# Side-chain requirements for a minibinder against a ThiS family protein

The binder covered a surface of a ThiS family protein formed by several strands and the loops beside them. Leucine, methionine and tyrosine side chains lay across this surface, bordered by acidic and basic residues. The binder, a 73-residue miniprotein, met it with its first two helices.

Target sequence: MIKVKLYAEYRDMLGKNEIDVPCEQMTFKEIIEYISSNYKKEFLNAAIQNGKINEYMLAMVDDKMIMSIEETIKSGEILKILATAHGG

Starting binder sequence: SQAERIARRTFRLVLSLPFDSKEDVLDAHGFARQVFQYYVAETGKGPPSPVGRLYARVLRRKAELVREFDALQ

Modelled complex:
């Protein structure tokens, strides 16, 4: 189980403080696609643009920033994501 | 630089956020710490820079918020 903790505007968008992703391993991209498909389709474009993490998103696992959509997250880890901008 | 833009945006956001719990304060300020470490790694600049002074404000705000939540216990 990968736990995804949401902060700032992502809490409002998804209506949740956290989401559990039932898998042994996923890339960041796969996690975003899972959340989009199962919770809110608009989240995909909020998180990934032009094959890159949206410039207004900060993502980190265990005190390490996620810099690529291809980075792997494993079961037992906590992915934290923070929106640094408001919808405008 | 990209590192500078990320740092300034993050610190301004964290300074402006309302917090409902001590846990949320610590999590948001964890982001700020990682962003500052990233900024220092990418730029070679330390605390006396304008970005470093903004981060010092973030640290003072964290201390205030932690004291406020601890007083509610």
């Amino acid at each position: 189980m990968i736990k995804v903790k949401l902060y700032a505007e992502y809490r409002d968008m998804l209506g949740k403080n956290e989401i559990d992703v039932p898998c042994e391993q996923m890339t960041f991209k796969e996690i975003i696609e899972y959340i989009s498909s199962n919770y809110k389709k608009e989240f995909l474009n909020a998180a990934i643009q032009n094959g890159k993490i949206n410039e207004y998103m900060l993502a980190m696992v265990d005190d390490k920033m996620i810099m690529s959509i291809e980075e792997t997250i494993k079961s037992g880890e906590i992915l934290k994501i923070l929106a640094t901008a408001h919808g405008g | 630089s990209q590192a500078e833009r990320i740092a300034r945006r993050t610190f301004r956001l964290v300074l402006s956020l309302p917090f409902d719990s001590k846990e949320d304060v610590l999590d948001a300020h964890g982001f700020a710490r990682q962003v500052f470490q990233y900024y220092v790694a990418e730029t070679g600049k330390g605390p006396p820079s304008p970005v470093g002074r903004l981060y010092a404000r973030v640290l003072r705000r964290k201390a205030e918020l932690v004291r406020e939540f601890d007083a509610l216990q």

All structures and changes in binding described here were computational predictions, not experimental observations. Each variant was built on the running best, initially the starting design, and compared with it.

## Helix 2 along the target's strands

E23Q altered a binder glutamate that formed a salt bridge with target Lys5. The modelled interface deteriorated sharply, and the starting design was retained. The variant could not be placed reliably on the target. Because glutamine is similar in size to glutamate but neutral, the result suggested that a negative charge mattered here.

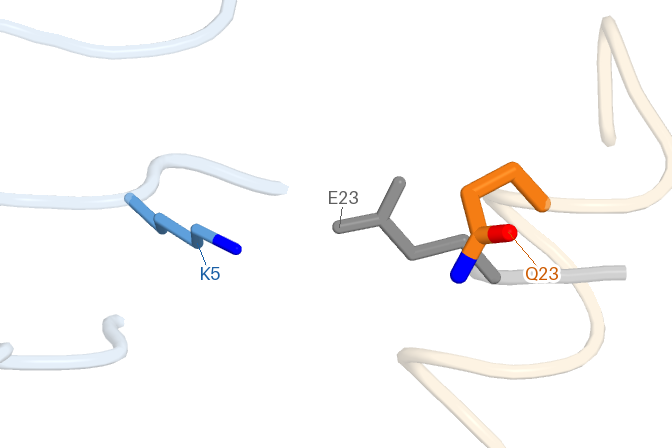
E23Q beside target Lys5, with the old side chain in gray, the new one in orange and the target residue in blue. Throughout, dashed lines are the polar contacts of just the one model drawn; only those that persist from model to model count as bonds in the text.

F31V shortened binder Phe31, whose ring lay among target Tyr7, Leu58, Ala59, Met60, Lys80, Ile81 and Leu82. A large predicted loss followed, and the mutation was discarded. No dependable binding arrangement emerged; valine probably lacked the reach to fill this largely hydrophobic site.

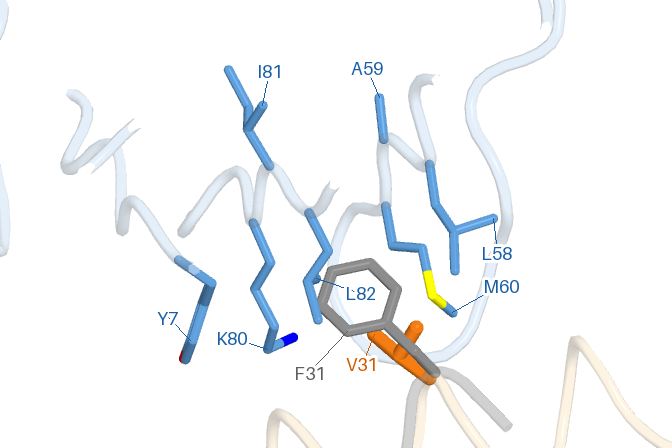
F31V among target Tyr7, Leu58, Met60, Lys80 and Leu82.

G30L added a side chain at binder Gly30, which only grazed target Met60. The predicted loss was large, so glycine stayed. The variant's position on the target was uncertain, but a plausible explanation was that the helix passed too close to the strands to accommodate leucine.

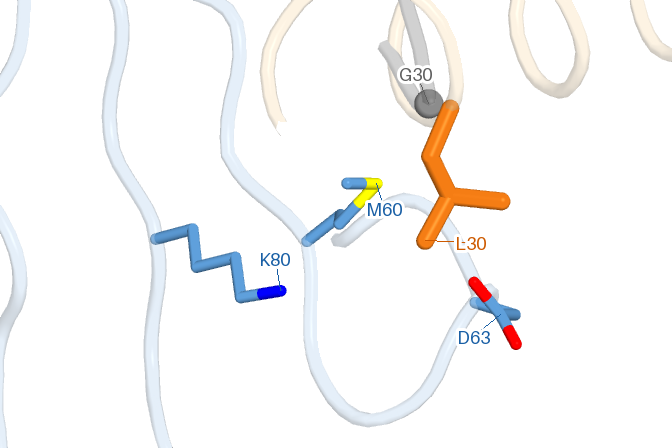
G30L superimposed on the earlier design's pose, near target Met60, Asp63 and Lys80.

Q34R replaced a binder glutamine that rested against target Met60 and Asp63 and hydrogen-bonded to the latter's backbone. The modelled interface deteriorated, and the variant was set aside. Although arginine could in principle pair with the aspartate, no reliable complex supported this. Its length and charge may have been poorly suited to the neighbouring methionine.

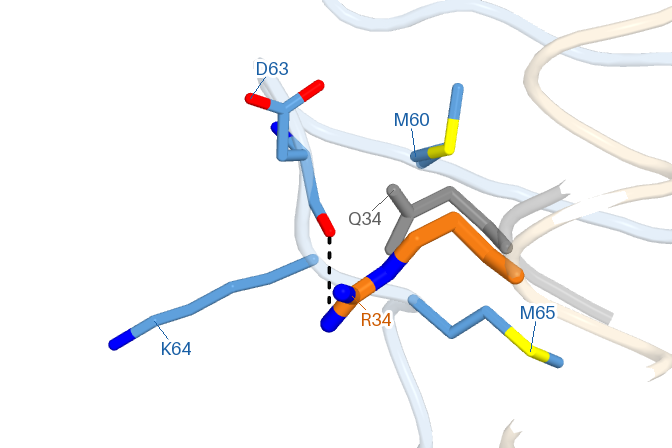
Q34R with target Met60, Asp63, Lys64 and Met65.

V35R introduced a charge at binder Val35, which touched target Leu58. The result was a predicted loss, leaving the running best unchanged. New contacts could not be assigned with confidence, though placing a charged group against a hydrophobic surface was probably costly.

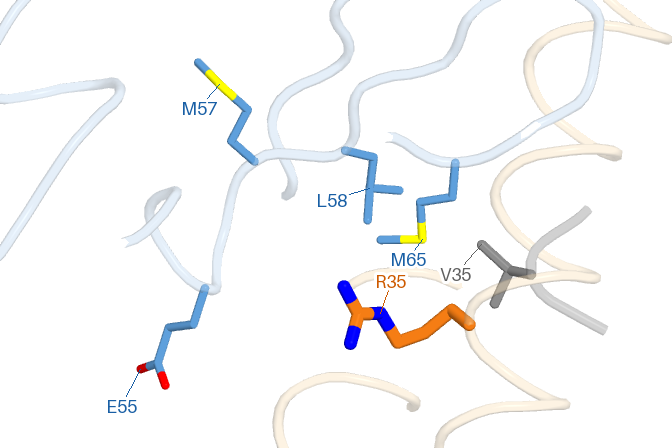
V35R near target Glu55, Met57, Leu58 and Met65.

D24E and V35G together changed binder Asp24, which paired with target Arg11, and binder Val35, the neighbour of target Leu58. The modelled interface deteriorated, and neither mutation was kept. The complex was poorly defined. Glycine may have removed packing and loosened the helix, or the longer acid may have misaligned the salt bridge; these effects could not be separated.

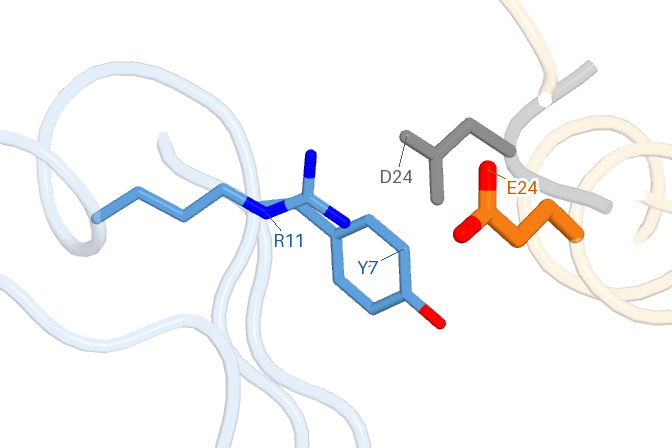
D24E with target Tyr7 and Arg11.

## Helix 1 and the central hydrophobic site

L13R and F31M were combined in one variant. Binder Leu13, in helix 1, had touched target Leu82 and Thr84, while binder Phe31 occupied the site around target Leu58 and Met60. The modelled interface improved greatly, and this variant became the running best.

Binder Arg13 kept the leucine's contacts and added a salt bridge to target Glu9, a hydrogen bond to the backbone of target Ala83 and packing against target Ala85. Binder Met31 lay against target Tyr7, Leu58, Met60, Lys80 and Leu82. Among other adjustments, binder Ile6 reached target Met65 and binder Arg9 paired with target Glu55, while binder Gln34 lost its hydrogen bond. The new polar contacts could have helped, as could a flexible methionine with more reach than valine, but neither mutation was tested alone.

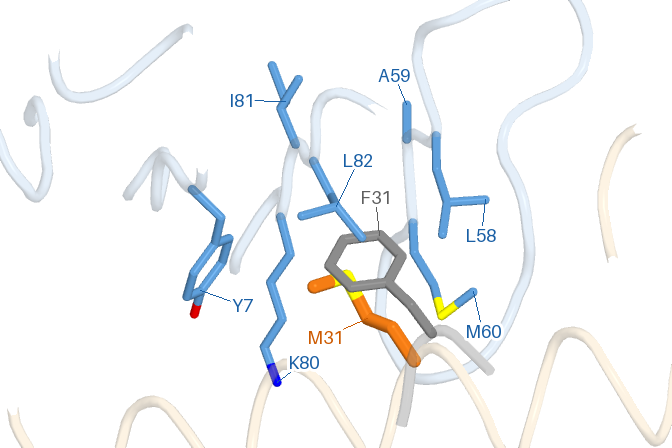
F31M surrounded by target Tyr7, Leu58, Met60, Lys80 and Leu82.

R9G removed a binder side chain that touched target Glu55, Tyr56 and Ala85, engaging the glutamate through a salt bridge and a hydrogen bond to its backbone. The modelled interface was essentially unchanged, and the mutation was not adopted. Glycine preserved a backbone-to-backbone hydrogen bond with target Ala85, and binder Arg5 took over the bond to the backbone of target Glu55. This compensation may explain why the side chain was dispensable.

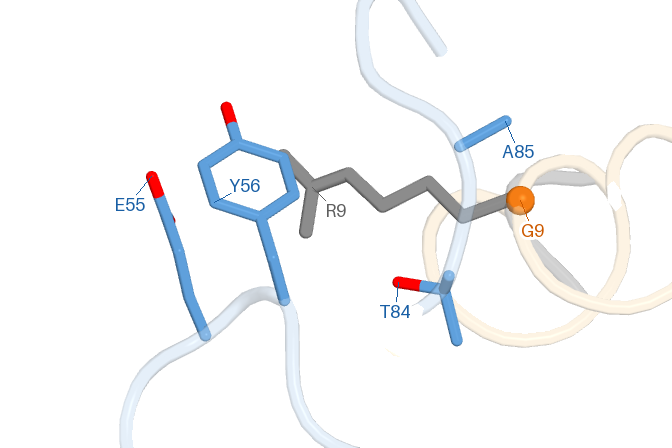
R9G beside target Glu55, Tyr56, Thr84 and Ala85.

## The middle of helix 2

D27L exchanged a binder aspartate that formed salt bridges with target Lys5 and Lys80 and both touched and hydrogen-bonded to target Tyr7. The predicted loss was large, and aspartate was retained. Leucine still contacted target Tyr7 and Lys80 but made none of the polar interactions, and contacts elsewhere with target Ala8 and Ala85 were lost. Packing alone apparently could not replace a carboxylate between the lysines.

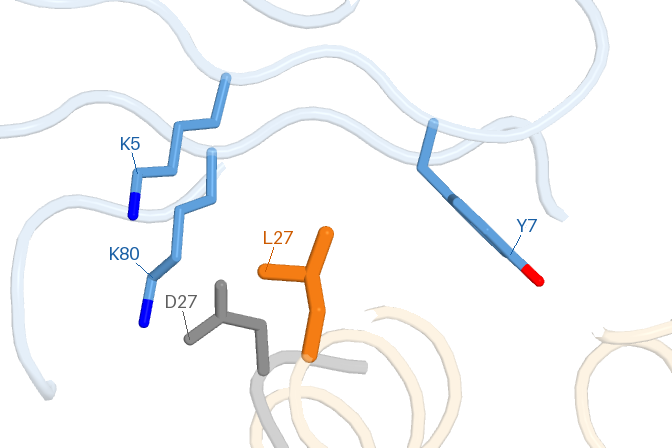
D27L with target Lys5, Tyr7 and Lys80.

Q34V placed a smaller, branched residue where binder Gln34 leaned on target Met60 and Asp63. It gave a predicted gain and joined the running best. Valine touched the same residues, and binder Arg33 recovered a salt bridge to target Asp63 that had been present in the starting design. Given the earlier result with arginine, a compact side chain seemed to fit this position better than a long one.

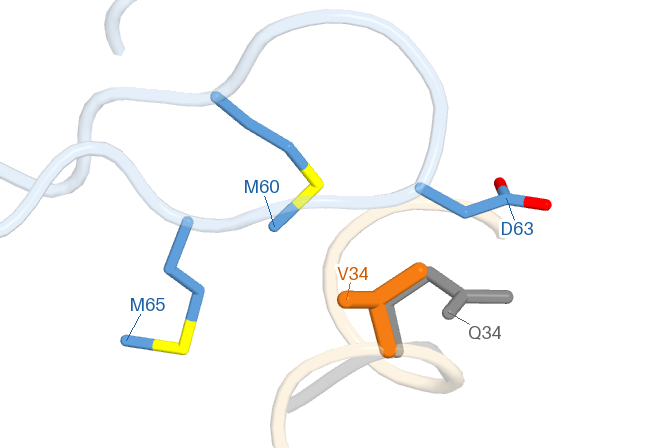
Q34V against target Met60, Asp63 and Met65.

D27L was then applied to the design carrying Val34, in which binder Asp27 still engaged target Lys5, Tyr7 and Lys80. The modelled interface again deteriorated markedly, and the variant was dropped. Leucine touched only target Lys80, and the other losses included the contact between binder Met31 and target Tyr7. The same outcome in both backgrounds strengthened the case that the aspartate's polar bonds were important.

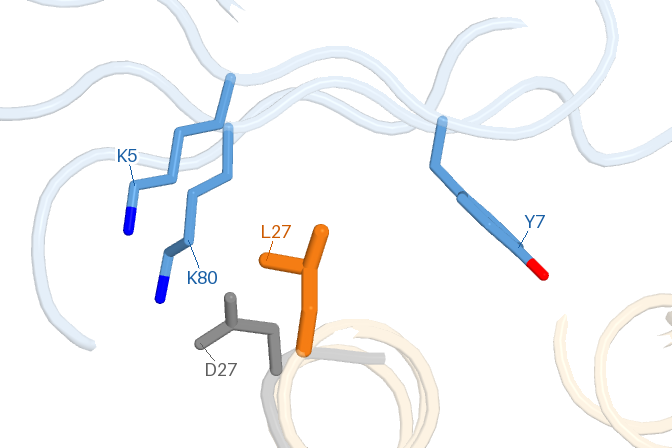
D27L in the Val34 background, near target Lys5, Tyr7 and Lys80.

A28V enlarged binder Ala28, which had made no consistent contact with the target. The modelled interface improved, and the mutation was carried forward. Valine reached target Tyr7, and binder Asp27 gained packing against target Lys80. The added methyl groups probably filled a gap beside the aromatic ring while leaving the adjacent salt bridges intact.

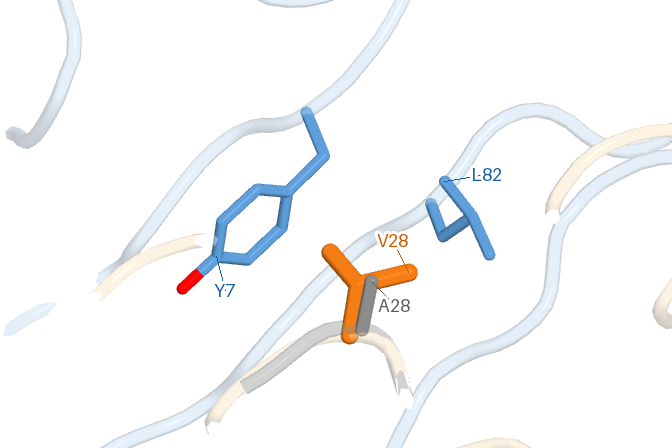
A28V beside target Tyr7 and Leu82.

## The borders of the hydrophobic surface

R9Y and D24P jointly replaced binder Arg9, which contacted target Glu55, Tyr56 and Ala85, and binder Asp24, the partner of target Arg11. The pair produced a large predicted loss and was rejected. The binder shifted on the target, neither new residue held a steady contact, and binder Ile6 and Arg13 lost interactions. Proline may have disturbed helix 2 as well as removing a charge. However, tolerance of glycine at binder position 9 did not establish tolerance of a bulky tyrosine, so either mutation could have contributed.

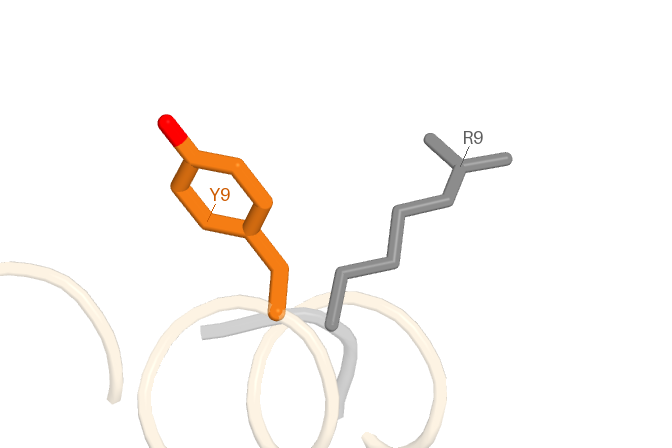
R9Y with the old binder overlaid on the new pose and no target residue close enough to draw.

F36Y added a hydroxyl to binder Phe36, which had no persistent target contact. There was no appreciable predicted gain or loss, and the running best stood. Tyrosine likewise stayed clear of the target, which probably explained the neutral result, although a hydrogen bond appeared between binder Arg12 and the backbone of target Gly87.

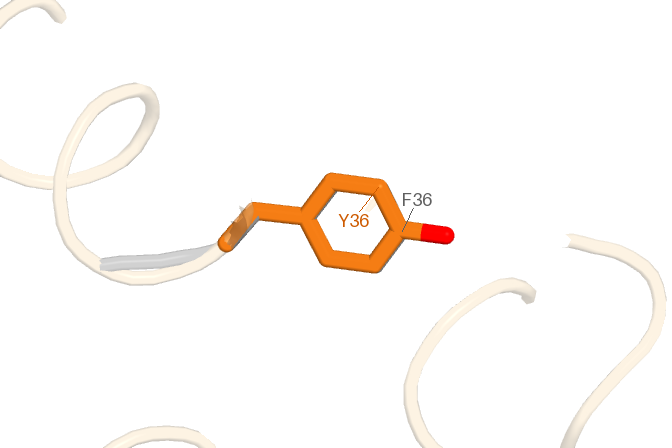
F36Y, with no target residue near enough to be shown.

D24W substituted a large aromatic residue for the binder aspartate paired with target Arg11. The modelled interface deteriorated, so aspartate remained. Tryptophan lay against target Tyr7 and Arg11, but the salt bridge disappeared, as did the packing of binder Asp27 against target Lys80. The added surface apparently did not make up for the short acidic side chain.

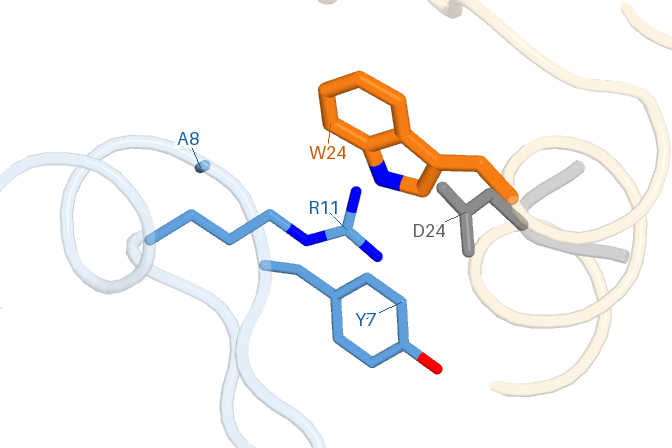
D24W near target Tyr7, Ala8 and Arg11.

R13G and Y38R were introduced together. Binder Arg13 had engaged target Glu9, Ala83, Thr84 and Ala85, and binder Tyr38 had rested on target Met65. The modelled interface held roughly level, and neither mutation was adopted. Binder Gly13 only brushed target Ala85, whereas binder Arg38 maintained contact with target Met65. The contacts of binder Arg13 may therefore have mattered less than their appearance suggested, although opposing effects of the two mutations could not be excluded.

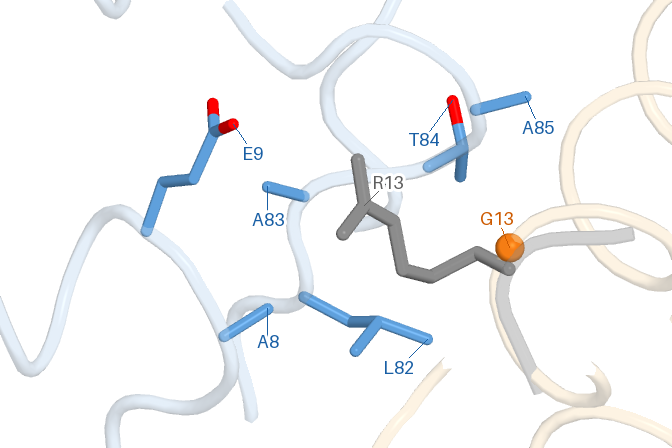
R13G with target Glu9, Leu82, Ala83, Thr84 and Ala85.

V34T swapped a methyl group for a hydroxyl on binder Val34, which touched target Met60 and Asp63. Predicted binding was about the same, and valine was kept. Threonine made the same contacts, while the salt bridge between binder Arg33 and target Asp63 was lost. Compact, branched shape thus seemed a better explanation for the earlier gain than either hydrophobicity or that salt bridge.

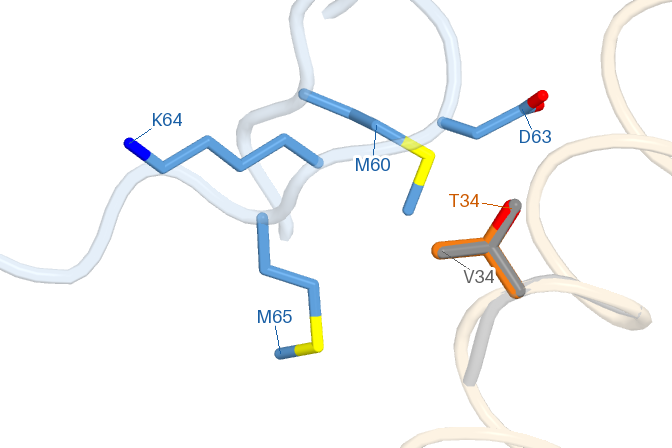
V34T beside target Met60, Asp63, Lys64 and Met65.

## The whole interface

The best design overall carried L13R, A28V, F31M and Q34V. It showed a large predicted gain over the starting design, and its interface was modelled with confidence.

Final binder sequence: SQAERIARRTFRRVLSLPFDSKEDVLDVHGMARVVFQYYVAETGKGPPSPVGRLYARVLRRKAELVREFDALQ

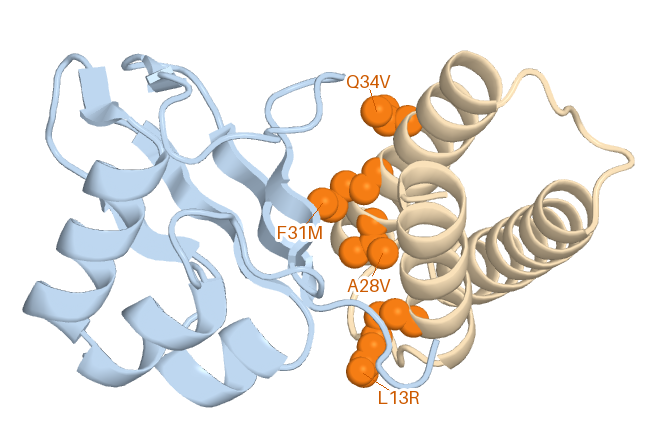
The final complex, with the target in pale blue, the binder in pale orange and the side chains that differ from the start as orange spheres.

The predictions favored a binder whose second helix presented an acidic stretch followed by a closely fitted hydrophobic one. Binder Glu23, Asp24 and Asp27 complemented target Lys5, Arg11 and Lys80, and every variant that removed one of these charges showed a predicted loss. Further along, the preferred binder residues were valine at 28 against target Tyr7, a long nonpolar side chain such as methionine at 31 among target Leu58, Met60 and Leu82, valine or threonine at 34, and valine at 35.

Helix 1 contributed polar contacts, but its demands appeared looser. Binder position 9 tolerated glycine, as did position 13 when accompanied by Y38R, and the predicted benefit of Arg13 was never separated from that of Met31. On the binder's second helix, the predictions argued against neutralizing the acids, shrinking position 31 to valine, adding leucine's bulk at Gly30, or placing arginine at 34 or 35.